# Nanobody replacements against a thioredoxin domain

The starting design is a nanobody that sits with its framework against a thioredoxin domain-containing protein from unclassified Anaerolineae. All structures and binding effects described here are computed, and none is measured.

Target sequence: MEAEEETQFIEQEPEAISLPFRGYLAPDFELTDLNGDINRLSDFRGNVVLINFWATWCGPCRREMSTFQAQFDDSGAEGFLVLAVNDDEPEDLIRFFINGLDLTFPILLDPGAKVQELYRVQRYPTSFFVDPDGVIRYIHLGLLTDKQLDDYLMKIKTEQ

Starting nanobody: QVQLVESGGGLVQAGGSLRLSCAASGAIFRILLDTWFRQAPGKEREFVAAVYGEDGRITYLPSVKGRFTISRDNAKNTVYLQMSSLKPEDTAVYYCGGSIKSLLTPERPRYYWGQGTQVTVSS

Predicted complex (target, then binder):
């Protein structure tokens, strides 16, 4: 006589959908920076994260990096981080391009441009504003001005 | 398929000149960046010069500025590095490279490398 097997019903929360669009969880990734440190996006929960996609041949990309650095300097201890993802260019080209900019936020290497492809980036610069819960709040195409950056950050901080 | 091929390397005495060429061939849609790098034995590869396709901006390694000139012939898809006042410390394998959109994948540029050409400057 076989005992009837009791089925245990386990209710699980649905997983958040990760897509590179506003209102979705930003697709996670892990990249090495120019200092050899590993950076995983999901490790930065609790911060506003600016994910910036750039290339050395992109003139506007260079101009906006000083804007990012200035805001990072003022707000780094206050929960604003920048992850600058390069378009799979040679590391020594990247180092030469940023020389003299005194950047202290991570410059990330993207072998095979896999993260760029995951985020479906087709032009530079492109910036994703990720809130402390990991949700993409804003996507900006093109050059970010000081005012635009400030406006995005204020909206994210006051709305959550 | 895009290919980059360097030429014009060789042996030259200090104070001499060489002109390097880098010809890009294949299914090219747009060249966004042309670069020259060099690598001496036992040293890390270093940037030498770049010309940007969008605005024609040129940048040089400070130690070669005034001695080397990068230029581009768009009709031939060829970038040149004119090297003058050569010094023994300029001895290296010189590599061209570039960010290029191919006709097969025109939405996403890739970085291509040449195979290198040897430059030897005797003292």
């Amino acid at each position: 006589m076989e005992a009837e097997e009791e089925t245990q019903f386990i209710e699980q929360e649905p997983e958040a959908i990760s897509l590179p669009f506003r209102g979705y969880l930003a697709p996670d990734f892990e990249l090495t920076d120019l200092n050899g440190d590993i950076n995983r996006l999901s490790d930065f929960r609790g911060n506003v994260v600016l994910i910036n996609f750039w290339a050395t041949w992109c003139g506007p990309c260079r101009r906006e990096m000083s804007t990012f650095q200035a805001q990072f300097d003022d707000s780094g201890a206050e929960g604003f981080l920048v992850l600058a993802v390069n378009d799979d260019e040679p590391e020594d080209l990247i180092r030469f391009f940023i020389n003299g900019l005194d950047l202290t936020f991570p410059i990330l290497l993207d072998p095979g441009a896999k993260v760029q492809e995951l985020y479906r980036v087709q032009r530079y610069p492109t910036s994703f504003f990720v809130d402390p819960d990991g949700v993409i709040r804003y996507i900006h195409l093109g050059l970010l001005t000081d005012k635009q950056l400030d406006d995005y950050l204020m909206k994210i901080k006051t709305e959550q | 398929q895009v290919q980059l091929v360097e030429s014009g390397g060789g042996l030259v005495q200090a104070g001499g000149s060489l002109r390097l060429s880098c010809a890009a061939s294949g299914a090219i849609f747009r060249i966004l960046l042309d670069t020259w790098f060099r690598q001496a034995p036992g040293k890390e590869r270093e940037f030498v010069a770049a010309v940007y396709g969008e605005d024609g901006r040129i940048t040089y390694l400070p130690s070669v500025k005034g001695r080397f000139t990068i230029s581009r012939d768009n009709a031939k898809n060829t970038v040149y590095l004119q090297m003058s006042s050569l010094k023994p410390e300029d001895t290296a394998v010189y590599y061209c490279g570039g960010s290029i959109k191919s006709l097969l994948t025109p939405e996403r540029p890739r970085y291509y490398w040449g195979q290198g050409t040897q430059v030897t400057v005797s003292s």

Numbering is sequential along each chain, not by an antibody scheme. The nanobody's framework residues Phe37, Arg45 and Phe47 meet a helical patch formed by the target's Asp92, Leu93 and Phe96. Its Leu32, Tyr52 and Pro109 gather around the target's loop residue Trp57, while its Tyr111 and Trp113 rest on the target's Pro90. Each candidate is compared with the parent sequence, the best design so far.

## Leu33 to Gly

The nanobody's Leu33, in CDR1, only grazes the target's Thr56, Trp57, Glu89 and Leu93. What happens with glycine there?

The replacement is predicted to improve binding, and this candidate becomes the parent sequence. Gly33 makes no steady contact, but the nanobody's Tyr52 gains a hydrogen bond to target Thr56 and its Phe37 reaches target Pro90. Removing bulk may let these neighbors settle.

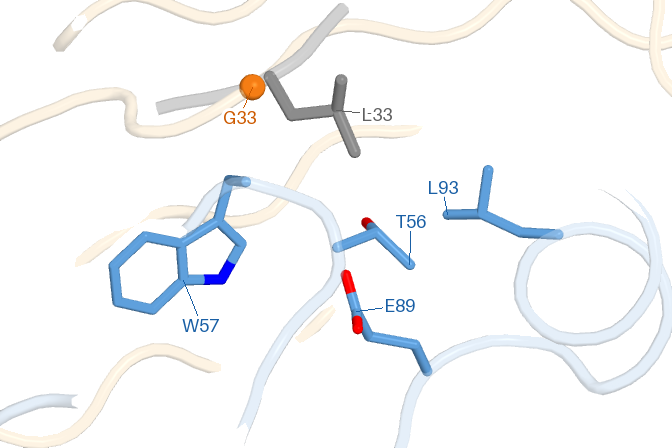
Leu33 to Gly near target Thr56, Trp57, Glu89 and Leu93, with the old side chain gray, the new residue orange and the target blue. Throughout, dashed lines are the polar contacts of just the one model drawn; only those that persist from model to model count as bonds in the text.

## Tyr111 to Val

In CDR3, Tyr111 lies against the target's Pro90. How does valine compare?

It is predicted to destabilize the complex severely, so tyrosine stays. No reliable binding arrangement emerges. Aromatic rings stack well on proline, and a short, branched side chain probably cannot supply that surface.

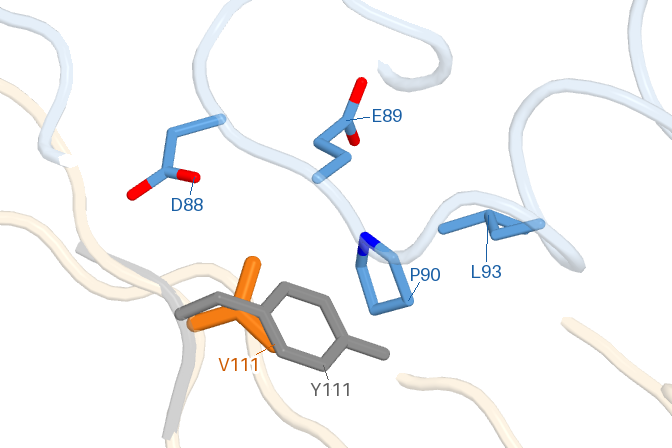
Tyr111 to Val, laid onto the earlier pose, with target Asp88, Glu89, Pro90 and Leu93.

## Leu32 to Tyr

CDR1's Leu32 leans on the target's Trp57. What does tyrosine do here?

Predicted binding is essentially unchanged, and the parent sequence stands. Tyr32 keeps the tryptophan contact, so the larger ring seems to fit without adding anything. The nanobody's Tyr52 loses its hydrogen bond to target Thr56.

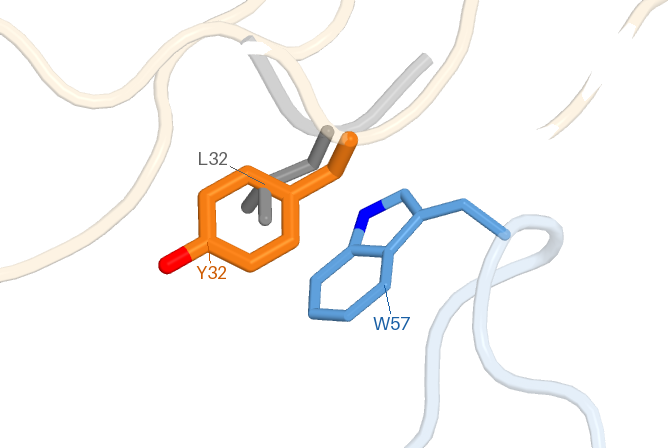
Leu32 to Tyr beside target Trp57.

## Glu54 to Ala

Glu54, in CDR2, just brushes the target's Trp57. What follows from shortening it to alanine?

The candidate is predicted to impair binding greatly and is dropped. Ala54 touches target Trp57 and Cys58 and forms a backbone hydrogen bond with Trp57, while the nanobody's Tyr52 shifts from Trp57 toward target Leu93 and Phe97. These contacts do not explain the loss.

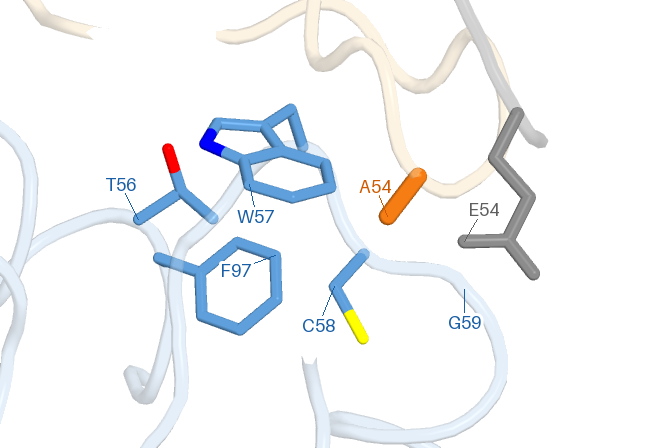
Glu54 to Ala, with the old binder laid onto the new pose, near target Thr56, Trp57, Cys58, Gly59 and Phe97.

## Tyr52 to Asn and Pro109 to His

CDR2's Tyr52 hydrogen-bonds to the target's Thr56 and, like CDR3's Pro109, touches its Trp57. How do asparagine at 52 and histidine at 109 fare together?

The pair is predicted to destabilize the complex sharply, and neither is kept. The candidate has no dependable placement on the target. Disturbing the tryptophan's surroundings may be the cause, but neither replacement can be blamed alone.

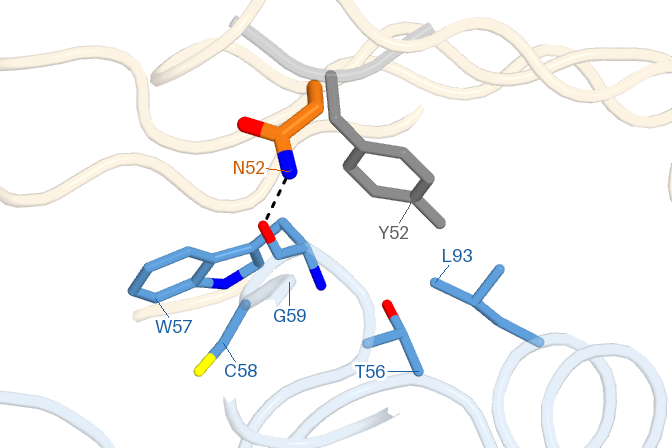
Tyr52 to Asn with target Thr56, Trp57, Cys58, Gly59 and Leu93.

## Phe29 to Leu

Phe29, in CDR1, has no lasting contact with the target. Does leucine make a difference?

Binding is predicted to stay about the same, so phenylalanine remains. Leu29 is also out of contact, which probably explains the indifference.

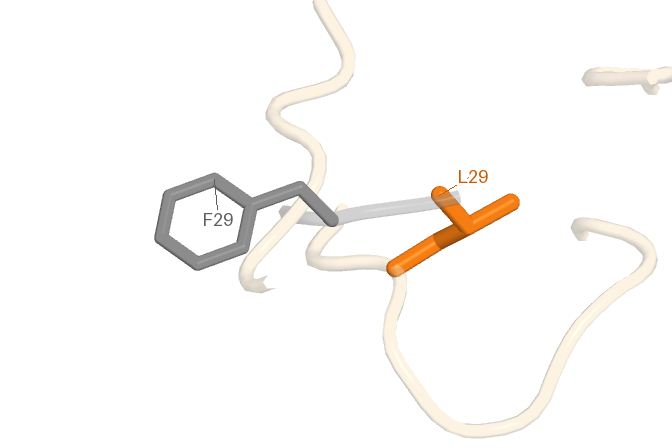
Phe29 to Leu, with no target residue close enough to be drawn.

## Arg108 to Lys

CDR3's Arg108 forms a salt bridge with the target's Glu117. What is the effect of lysine, which carries the same charge?

Lysine is predicted to impair binding and is not carried forward. It pairs with target Asp87 instead and touches Gln122 and Tyr124, while CDR2 loses hydrogen bonds to target Thr56. The cause is unclear, since the Glu117 bridge also disappears with Tyr32 or Leu29 at no evident cost.

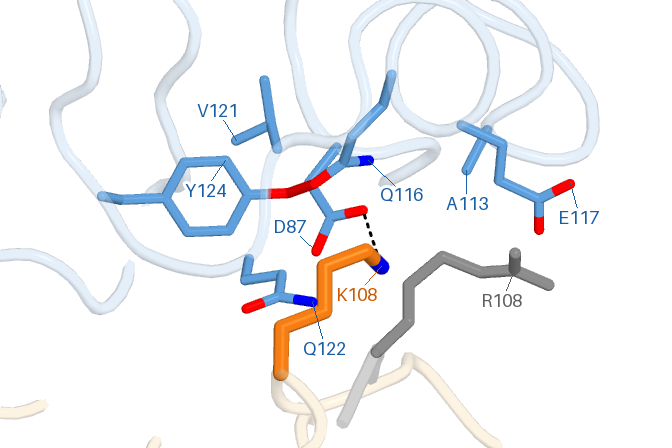
Arg108 to Lys among target Asp87, Ala113, Gln116, Glu117, Val121, Gln122 and Tyr124.

## Arg57 to Phe

The nanobody's Arg57, in CDR2, hydrogen-bonds to the backbone of the target's Thr56. What comes of phenylalanine in its place?

This candidate is predicted to stabilize the complex and becomes the parent sequence. Phe57 lies against target Arg62 and Phe97, and the nanobody's Tyr52 moves onto target Leu93 and Phe97. A neutral ring probably suits an aromatic and a positively charged neighbor better than another positive charge does.

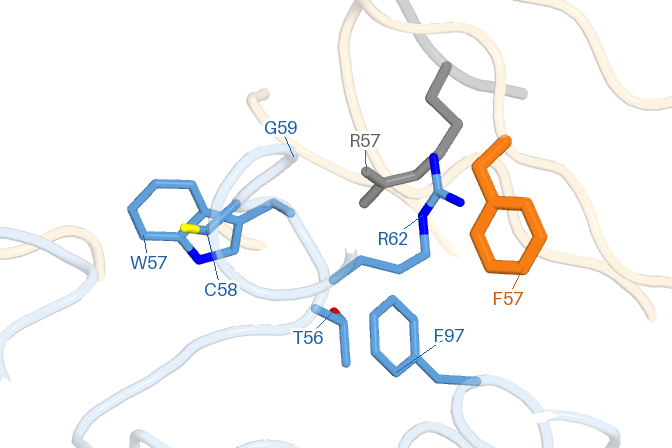
Arg57 to Phe with target Thr56, Trp57, Cys58, Gly59, Arg62 and Phe97.

## Tyr52 to Met and Arg108 to Thr

The nanobody's Tyr52 now touches the target's Thr56, Leu93 and Phe97 and hydrogen-bonds to the Phe97 backbone, while its Arg108 rests on target Ala113. What do methionine at 52 and threonine at 108 bring?

Together they are predicted to improve binding, and both enter the parent sequence. Met52 spans target Trp57, Leu93 and Phe97. Thr108 only skims target Gln116, and the nanobody's Glu107 reaches target Gln122. Flexible methionine plausibly suits that nonpolar cluster, though the credit cannot be divided between the replacements.

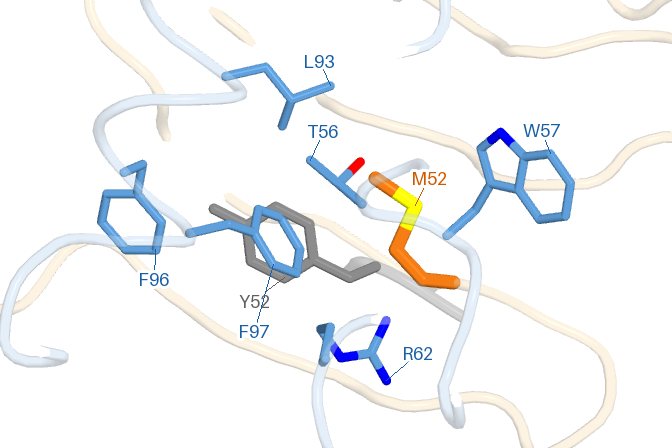
Tyr52 to Met with target Thr56, Trp57, Arg62, Leu93, Phe96 and Phe97.

## Ser99 to Tyr

Ser99, in CDR3, lightly touches the target's Trp57 and Glu89. How does tyrosine behave here?

It is predicted to impair binding severely, so serine stays. No trustworthy arrangement of the complex appears, perhaps because the ring needs more room than this spot offers.

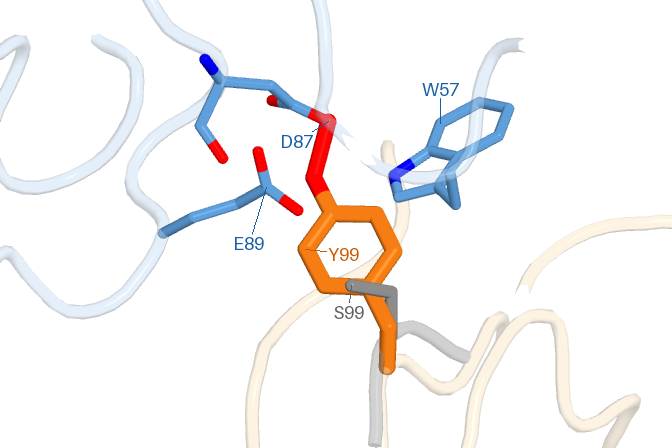
Ser99 to Tyr near target Trp57, Asp87 and Glu89.

## Thr59 to Ala

CDR2's Thr59 sits against the target's Phe96 and Phe97. What happens when it becomes alanine?

Little change in binding is predicted, and the parent sequence is retained. Ala59 still touches Phe96 but no longer Phe97, suggesting that threonine's hydroxyl and extra reach contribute little.

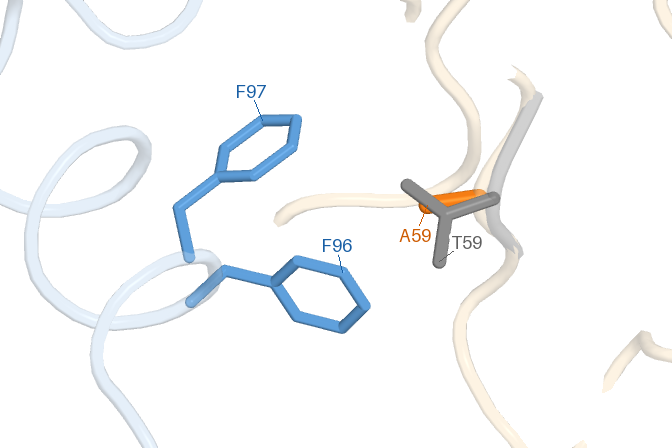
Thr59 to Ala beside target Phe96 and Phe97.

## Tyr111 to Ser

The nanobody's Tyr111 still covers the target's Pro90. What does serine, which also has a hydroxyl, do there?

Serine is predicted to destabilize the complex greatly and is discarded. As with valine, no credible placement results. Neither a small nonpolar group nor a hydroxyl substitutes, which points to the ring as the useful part.

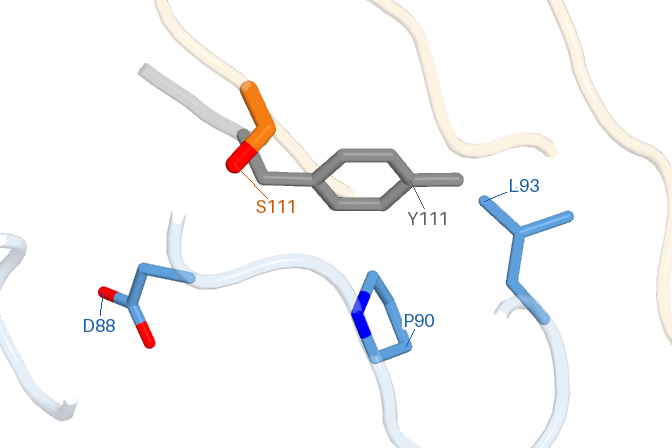
Tyr111 to Ser, laid onto the earlier pose, with target Asp88, Pro90 and Leu93.

## Leu32 to Ile

The nanobody's Leu32 remains against the target's Trp57. How does its isomer isoleucine compare?

The swap is predicted to impair binding, and leucine is kept. Ile32 still touches Trp57, while target Gln122 trades the nanobody's Glu107 for Thr108. Branching nearer the backbone may alter the fit, but the contacts give no clear reason.

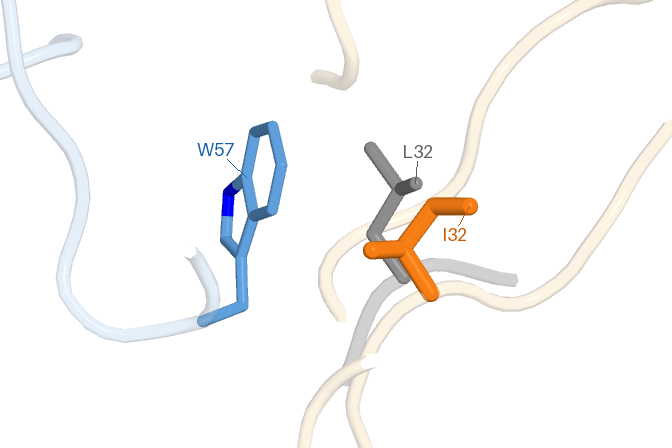
Leu32 to Ile beside target Trp57.

## Met52 to Gln

The nanobody's Met52 touches the target's Trp57, Leu93 and Phe97. What is the effect of glutamine, polar but similar in length?

The complex is predicted to be about as stable as before, and methionine stays. Gln52 keeps Trp57 and Phe97, loses Leu93 and hydrogen-bonds to target Thr56. That bond may offset the lost packing, so the position need not be strictly nonpolar.

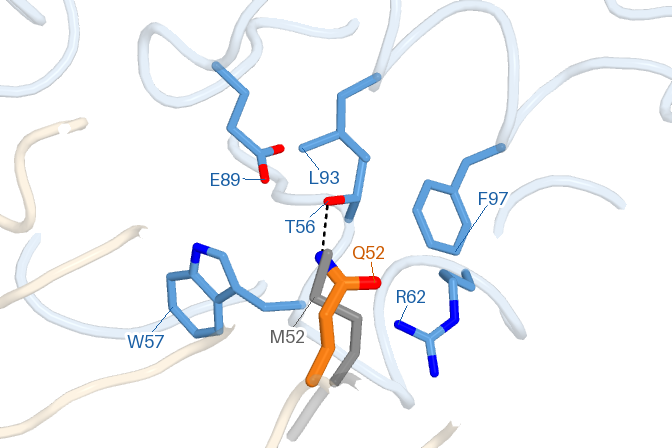
Met52 to Gln with target Thr56, Trp57, Arg62, Glu89, Leu93 and Phe97.

## Leu32 to Phe

What if the nanobody's Leu32, on the target's Trp57, becomes phenylalanine?

The candidate is predicted to impair binding markedly and is set aside. Phe32 keeps the tryptophan contact, and the nanobody's Asp55 gains a salt bridge to target Arg62, while its Glu107 leaves target Gln122. The contacts do not account for the drop. Nor does ring size alone, since tyrosine is tolerated in an earlier parent sequence.

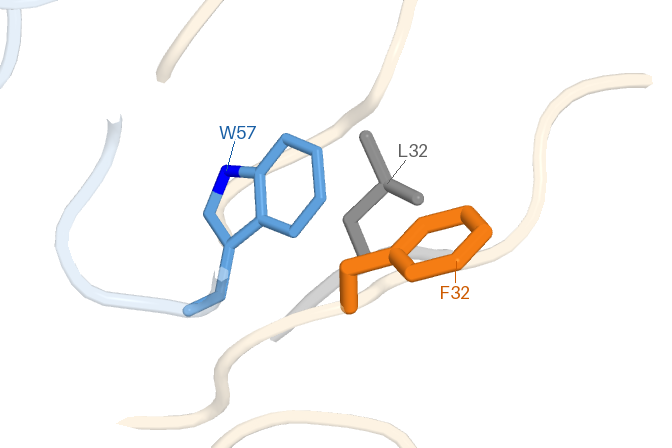
Leu32 to Phe beside target Trp57.

## The resulting design

The best design overall carries Leu33 to Gly, Tyr52 to Met, Arg57 to Phe and Arg108 to Thr. It is predicted to bind far better than the starting nanobody, with a confidently modelled interface.

Final nanobody: QVQLVESGGGLVQAGGSLRLSCAASGAIFRILGDTWFRQAPGKEREFVAAVMGEDGFITYLPSVKGRFTISRDNAKNTVYLQMSSLKPEDTAVYYCGGSIKSLLTPETPRYYWGQGTQVTVSS

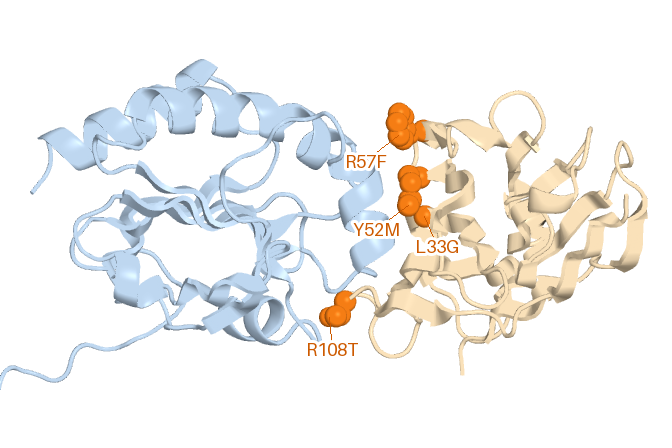
The final complex, target pale blue and nanobody pale orange, with side chains that differ from the start as orange spheres.

## What this target wants

The predictions favor covering the target's Trp57, Pro90, Leu93, Phe96 and Phe97 with mostly nonpolar side chains. On the nanobody, that means tyrosine at 111 on Pro90, phenylalanine at 57 against Arg62 and Phe97, leucine at 32 on Trp57, and a long, flexible methionine or glutamine at 52. Framework Phe37, Phe47 and Trp113 complete the surface and Arg45 pairs with target Asp92, though none of these is varied here.

The predictions also favor small residues at nanobody positions 33 and 99 and keeping Glu54, while 29 and 59 tolerate the smaller side chains tried. They argue against valine or serine at 111, tyrosine at 99, isoleucine or phenylalanine at 32, alanine at 54, lysine at 108, and Asn52 combined with His109.